# A nanobody against a Hymenobacter DUF4375 protein

A glutamate projects from one of the target's helices, its charged tip next to a patch of hydrophobic side chains. The target is a DUF4375 domain-containing protein from an unclassified Hymenobacter, possibly just one domain of it, and the binder is a 113-residue nanobody. All structures and binding outcomes here were computed, not measured.

Target: MLDLQSLTDDELLNYVVDYAFQQEERLTELSVPVQTVYFISNFEAEFYNGGIQQFLTNSSGQFAKETAASFASIGASGLAALLQEAAALGPESTDEEALAKLNHELHAIYPTSAEGNVGDQLSSYLRNQPAESLPGISSPAAG

Starting nanobody: DVQLQASGGGSVQAGGSLRLSCVASQNISGKFFVGWYRQVPGSQRERVALIFREEISYAGSVEGRFTISRDNAKNSIYLQMNNLKPEDSAVYYCRAGLFGGYWGQGTQVTVSS

Predicted structure:
């Protein structure tokens, strides 16, 4: 068990990200906070690797709506709206102009939004979750 | 606390090669996302090369010239840089993990014409 208060924001976020990817074959059985971290992390990795089209055409694309909802949950409403547009296009879209425009818009702002940096928003989100929803993490009993 | 130590930078003439190494103080075999970024003074860090799971990507300006690799047994990430150009001059940073992740301290690459 890791002590939540001994972790920096980056250590906490990295720990949960690693857990989520290790457990991705059981994604829907994981807690909501862990799923939220997974969807956003997977988006960042896919987007940085091959843009919005890679995100949509790889297995990540089947969760485009959940990914948009995850951005909304951490307060990144502008990114959530762009991910909703991505979900509406879908993995089978042949609208190359719309995909290129969306990809350009995302590259212009990610990993930020008017509300702040996504990593910071995710860390803050995790700190506000019940410790029992975070795998292998505990809060001090005294207090 | 993971420490990343980048090395292998230096000065080289255009057309030359360098190999950057990044060694982690802890096991990073579980990190699905590793990469190299670079930064010139006054600019944001820019992506150079990434490994996500088994997928590798490069910035367009370095594709065909740079090769990223990792050796999980040695907790290391590498960047082979061939046919270097003056515009490749920068501080190169390795990264393990997403978002804030863990960053190396950087290693300077200077390419003279």
């Amino acid at each position: 068990m890791l002590d939540l208060q001994s972790l920096t924001d980056d250590e906490l976020l990295n720990y949960v990200v690693d857990y989520a990817f290790q457990q991705e074959e059981r994604l829907t059985e994981l807690s909501v906070p862990v799923q939220t971290v997974y969807f956003i992390s997977n988006f960042e990795a896919e987007f940085y690797n091959g843009g919005i089209q890679q995100f949509l055409t790889n297995s990540s694309g089947q969760f485009a709506k959940e990914t948009a909802a995850s951005f909304a949950s951490i307060g990144a409403s502008g990114l959530a709206a762009l991910l909703q547009e991505a979900a509406a296009l879908g993995p089978e879209s042949t609208d190359e102009e719309a995909l290129a425009k969306l990809n350009h818009e995302l590259h212009a702002i990610y990993p930020t939004s008017a509300e702040g940096n996504v990593g910071d928003q995710l860390s803050s989100y995790l700190r506000n979750q019940p410790a029992e929803s975070l795998p292998g993490i505990s809060s001090p009993a005294a207090g | 606390d993971v420490q990343l130590q980048a090395s292998g930078g230096g000065s080289v003439q255009a057309g030359g090669s360098l190999r950057l190494s990044c060694v982690a103080s802890q096991n990073i075999s579980g990190k699905f996302f590793v990469g190299w970024y670079r930064q010139v003074p006054g600019s944001q860090r820019e992506r150079v090369a990434l490994i996500f799971r088994e997928e590798i990507s490069y910035a367009g300006s370095v594709e065909g010239r740079f090769t990223i690799s990792r050796d999980n047994a040695k907790n290391s990430i590498y960047l082979q840089m061939n046919n270097l150009k003056p515009e490749d001059s920068a501080v190169y940073y390795c990264r393990a993990g997403l978002f804030g992740g863990y960053w190396g301290q950087g290693t300077q690459v200077t390419v003279s014409s």

Numbering is sequential along each chain, not by an antibody scheme. That glutamate, Glu44, lay in a largely helical site with other acidic residues, including Asp10 and Asp18, and the aromatics Phe21 and Tyr48. Each round made one or two swaps in the parent, the best design so far.

## 1. G101D

G101D, in CDR3, was predicted to weaken binding, and the swap was dropped. The parent's Gly101 had only grazed the target's Asn14, and the variant had no reliable pose. A carboxylate may have been unwelcome near this acidic surface.

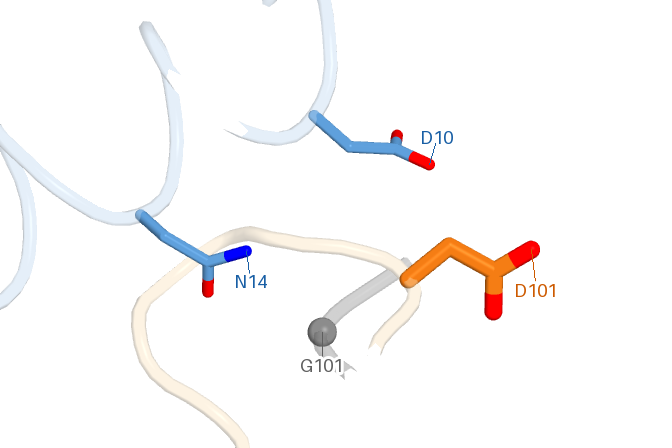
G101D overlaid on the parent's pose near the target's Asp10 and Asn14, with the old side chain gray, the new one orange and target residues blue. Throughout, dashed lines are the polar contacts of just the one model drawn; some don't hold up in repeat predictions, and the text doesn't count them.

## 2. G97V

Computed binding went down with G97V, also in CDR3, so the parent stayed. Gly97 had made no consistent contact, and the valine variant could not be placed with confidence. Perhaps a branched side chain did not fit the parent's arrangement.

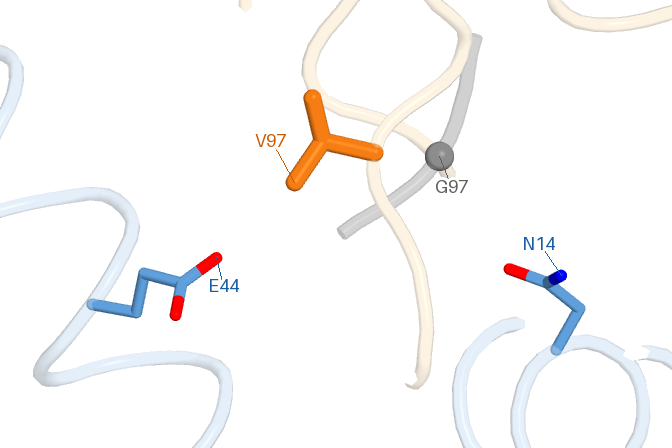
G97V overlaid on the parent's pose, with the target's Asn14 and Glu44.

## 3. K31F

With K31F in CDR1, the modelled interface deteriorated, and the swap was set aside. Lys31 had rested against the target's Asp18 and formed a salt bridge with it. Phenylalanine cannot pair with that charge, which may explain why no dependable pose emerged.

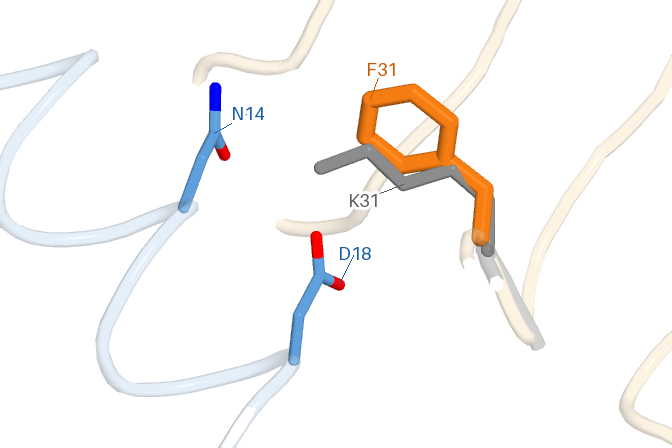
K31F with the target's Asn14 and Asp18.

## 4. F33L

F33L, in CDR1, left computed binding about the same, and the parent was retained. Phe33 had lain against the target's Ala45, whereas leucine found no lasting contact. That small hydrophobic contact apparently contributed little.

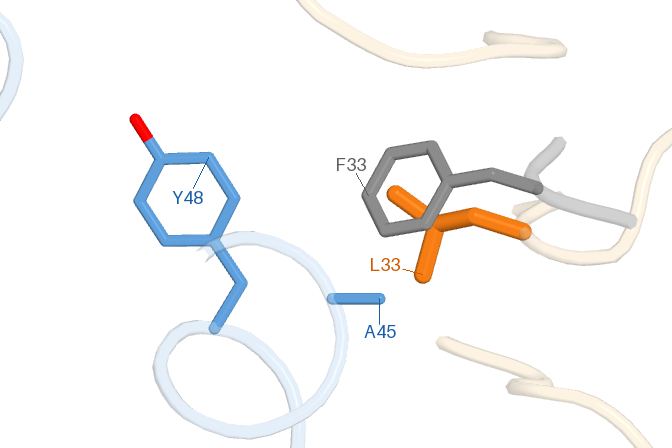
F33L with the target's Ala45 and Tyr48.

## 5. S57D/F99L

The S57D/F99L variant was less likely to bind, by the model, and was discarded. In CDR2, Ser57 had touched the target's Asn49. In CDR3, Phe99 had nestled among the target's Leu13, Val17, Ile40, Ser41, Glu44, Val118, Gly119 and Leu122, with a backbone hydrogen bond to Glu44. The variant's pose was uncertain. Added negative charge or lost packing could have been responsible, but neither swap was tested alone.

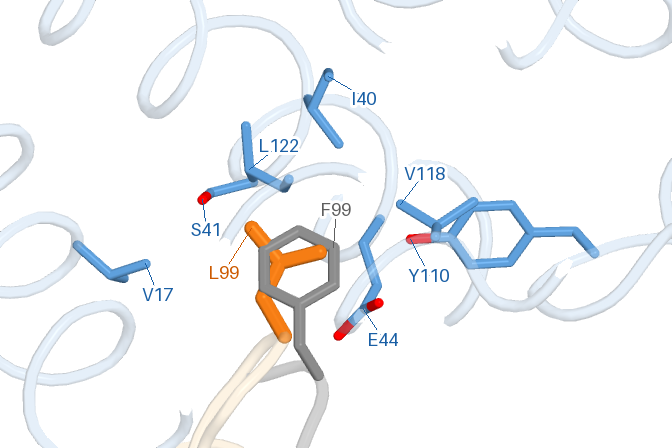
F99L with the target's Val17, Ile40, Ser41, Glu44, Tyr110, Val118 and Leu122.

## 6. F99I

The modelled interaction was essentially unchanged by F99I, so the parent stood. Isoleucine kept only the packing against the target's Glu44 and Leu122, and the binder's Glu55 lost its hydrogen bond to the target's Asn58. The contacts do not explain why so much lost packing cost so little.

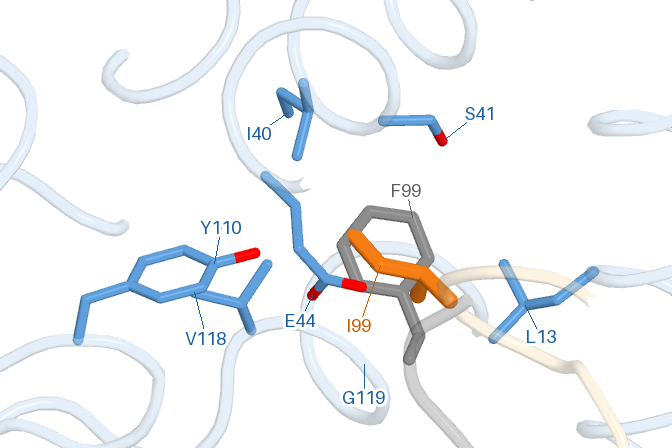
F99I with the target's Leu13, Ile40, Ser41, Glu44, Tyr110, Val118 and Gly119.

## 7. S57T/G97V

S57T/G97V was predicted to weaken binding and was not kept. Threonine added a methyl group where Ser57 had met the target's Asn49, while valine replaced a glycine with no regular partner. No trustworthy pose resulted. Since G97V alone had also fared worse, the threonine's effect remained unknown.

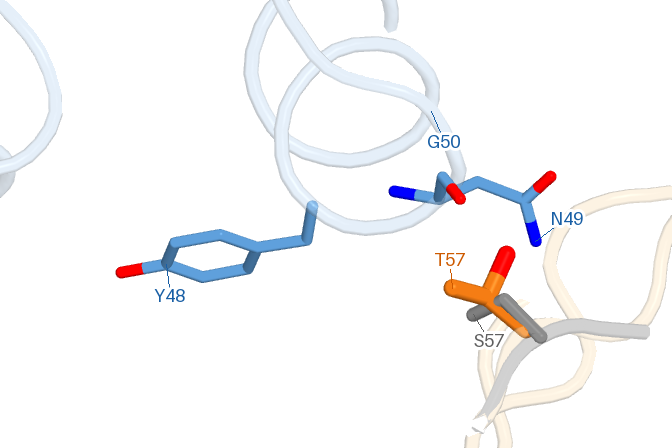
S57T overlaid on the parent's pose, with the target's Tyr48, Asn49 and Gly50.

## 8. R95N

R95N, at the base of CDR3, made the modelled interaction weaker, and the parent remained. Arg95 had formed a salt bridge with the target's Glu44. Asparagine is shorter and neutral, so losing that pairing plausibly explains why the variant had no well-defined pose.

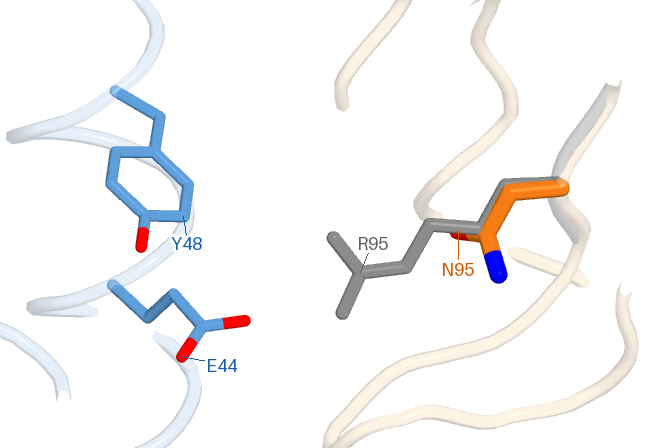
R95N overlaid on the parent's pose, with the target's Glu44 and Tyr48.

## 9. K31F/G97V

Computed binding went up sharply with K31F/G97V, which became the parent. The nanobody shifted on the target. Phe31 lay against the target's Asn14, replacing the lysine's salt bridge to Asp18, and Val97 met the target's Tyr48 ring, a good hydrophobic partner.

The binder's Val2 and Gln26 reached the target's Asp10, though the binder's Asp1 also came near that like charge. The binder's Phe33, Leu50 and Phe52 left the target's Ala45, Tyr48 and Phe21, respectively. Each swap had been unfavorable alone, so the two presumably supported a pose that neither could hold by itself.

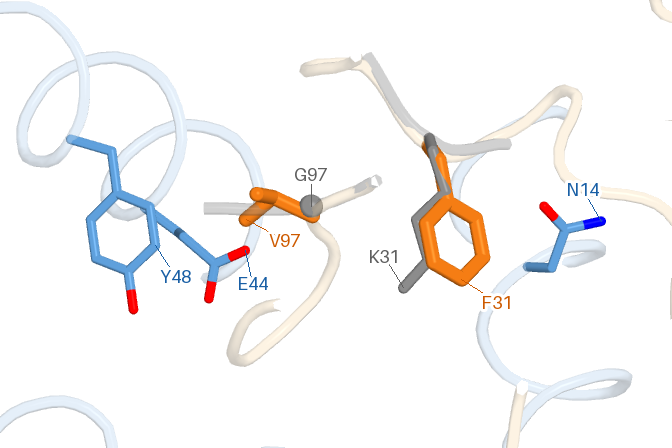
K31F/G97V with the target's Asn14, Glu44 and Tyr48, the old binder overlaid on the new pose.

## 10. F32N

The modelled interface improved with F32N in CDR1, and the swap was carried forward. In the shifted pose, Phe32 had pressed against the target's Glu44 and Ala45. Asparagine only brushed the target's Val17, Phe21, Ser41 and Ala45.

Elsewhere, the binder's Phe33 gained packing on the target's Asn49, Phe52 on the target's Glu46, and the binder's Arg53 formed a salt bridge with the target's Glu24. Removing a bulky, rigid ring may have let these neighbors settle.

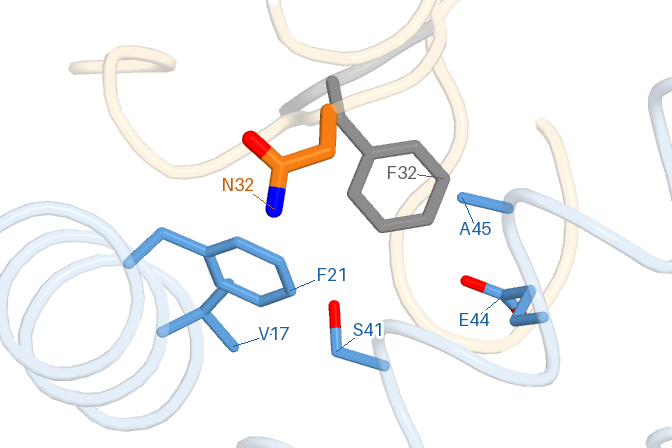
F32N with the target's Val17, Phe21, Ser41, Glu44 and Ala45.

## 11. G101D

On this parent, G101D was predicted to strengthen binding, and it was kept. Neither glycine nor aspartate made steady contact with the target. Hydrogen bonds were lost from the binder's Ser29 to the target's Asp18 and from the binder's Gly100 backbone to the target's Glu44, so the contacts do not explain the gain. The contrast with round 1 suggests that the swap's effect depended on the pose.

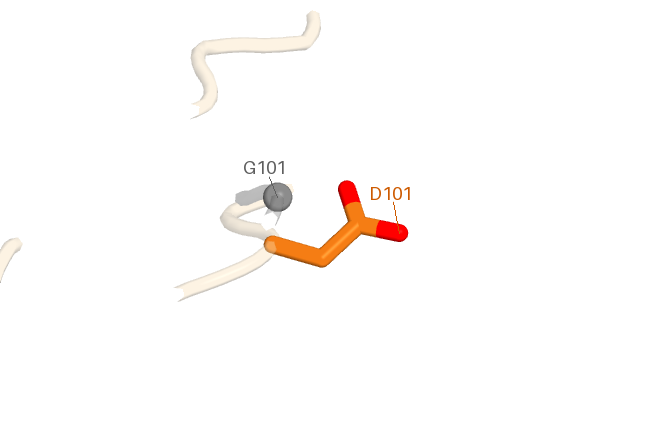
G101D, with no target residue near enough to be drawn.

## 12. N32M/F52I

N32M/F52I made no appreciable difference to computed binding, and the parent was retained. Methionine packed against the target's Phe21, which asparagine had only skimmed. In CDR2, isoleucine preserved Phe52's contacts with the target's Ala45 and Asn49 but not Glu46. The binder's Phe99 also gained the target's Val118. Both swaps may have been neutral, or their effects may have cancelled.

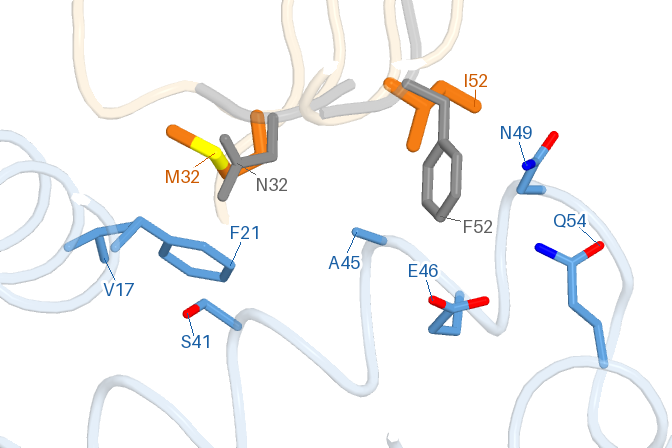
N32M/F52I with the target's Val17, Phe21, Ser41, Ala45, Glu46, Asn49 and Gln54.

## 13. G30S

With G30S in CDR1, the modelled interaction got much weaker, and the swap was rejected. Gly30 had made a backbone hydrogen bond to the target's Asn14. Serine hydrogen-bonded to the target's Asn14 and Asp18 and packed against Asn14 and Val17. The binder's Asn32 and Gly100 gained contacts too.

However, the binder's Asp1 and Val2 lost a hydrogen bond and packing, respectively, with the target's Asp10, and the binder's Gln26 left the target's Glu11. Even a small side chain may have pried this edge of the interface away.

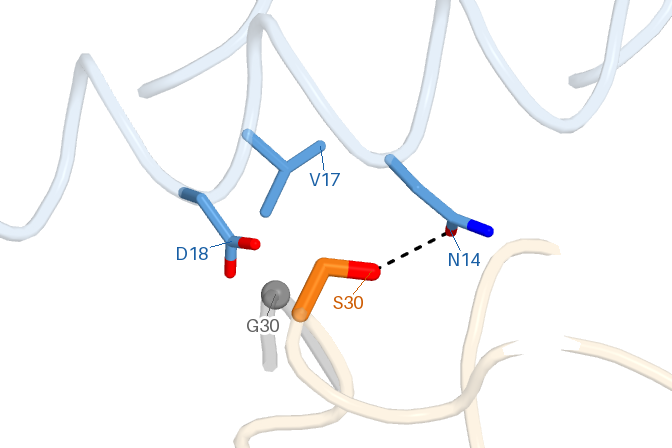
G30S with the target's Asn14, Val17 and Asp18.

## 14. F52L

By the model, F52L was about as likely to bind as the parent, which stayed. Like isoleucine, leucine kept the target's Ala45 and Asn49 and lost Glu46. An aliphatic side chain seemed sufficient at this CDR2 position.

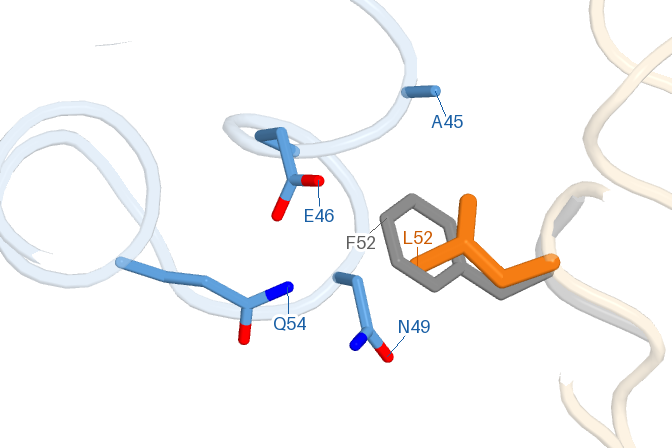
F52L with the target's Ala45, Glu46, Asn49 and Gln54.

## 15. G30S/V34L

The modelled interface deteriorated greatly with G30S/V34L, both in CDR1, and the pair was dropped. Serine again hydrogen-bonded to the target's Asn14 and packed against Asn14, Val17 and Asp18. Neither valine nor leucine at position 34 engaged the target consistently.

The binder's Asn32 and Asp101 gained packing, but its Val2 and Gln26 again lost their packing on the target's Asp10 and Glu11, and its Asn27 lost a hydrogen bond to the target's Asn14. The resemblance to round 13 points to the serine as the likely cause.

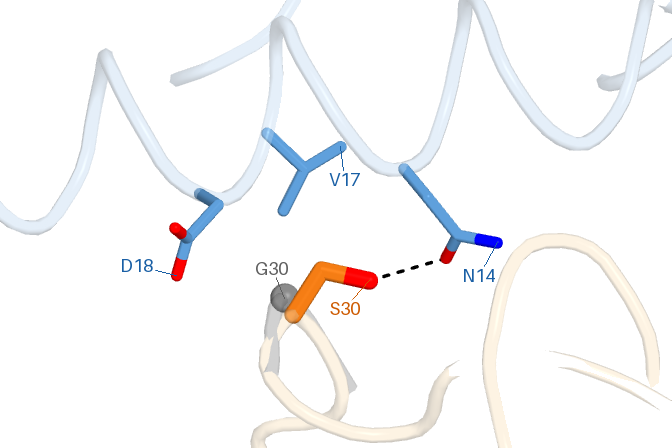
G30S with the target's Asn14, Val17 and Asp18.

## What the target wants from a binder

The best design came from round 11 and carried K31F/F32N/G97V/G101D. It had a confidently modelled interface and was predicted to bind far better than the starting nanobody.

Final nanobody: DVQLQASGGGSVQAGGSLRLSCVASQNISGFNFVGWYRQVPGSQRERVALIFREEISYAGSVEGRFTISRDNAKNSIYLQMNNLKPEDSAVYYCRAVLFGDYWGQGTQVTVSS

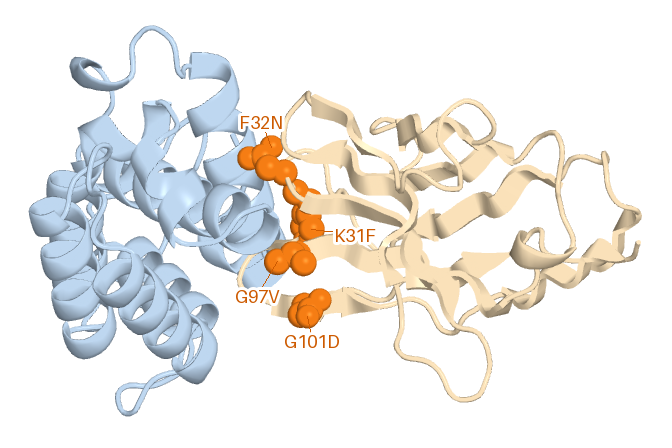
The whole final complex, with the target pale blue, the binder pale orange and side chains that differ from the start as orange spheres.

The predictions favored hydrophobic CDR3 side chains. Val97 lay against the target's Glu44 and Tyr48, and Leu98 against its Leu13, Asn14 and Val17. Phe99 covered the patch around the target's Ile40 and Leu122 and hydrogen-bonded to Glu44 through its backbone, although isoleucine had served about equally well in the starting pose.

They also favored a close fit along the target's Asp10, Glu11 and Asn14, supplied by the binder's N-terminus, the polar Gln26 and Asn27, a glycine at 30 and Phe31. Across the site, the binder's Arg53 paired with the target's Glu24. Position 52 accepted an aromatic or aliphatic side chain, position 32 did better with asparagine than phenylalanine, and Asp101 helped only in the later design.

The predictions argued against serine at binder position 30 despite its extra local contacts, against replacing Arg95 with asparagine, at least in the starting pose, and against introducing Phe31 or Val97 without the other.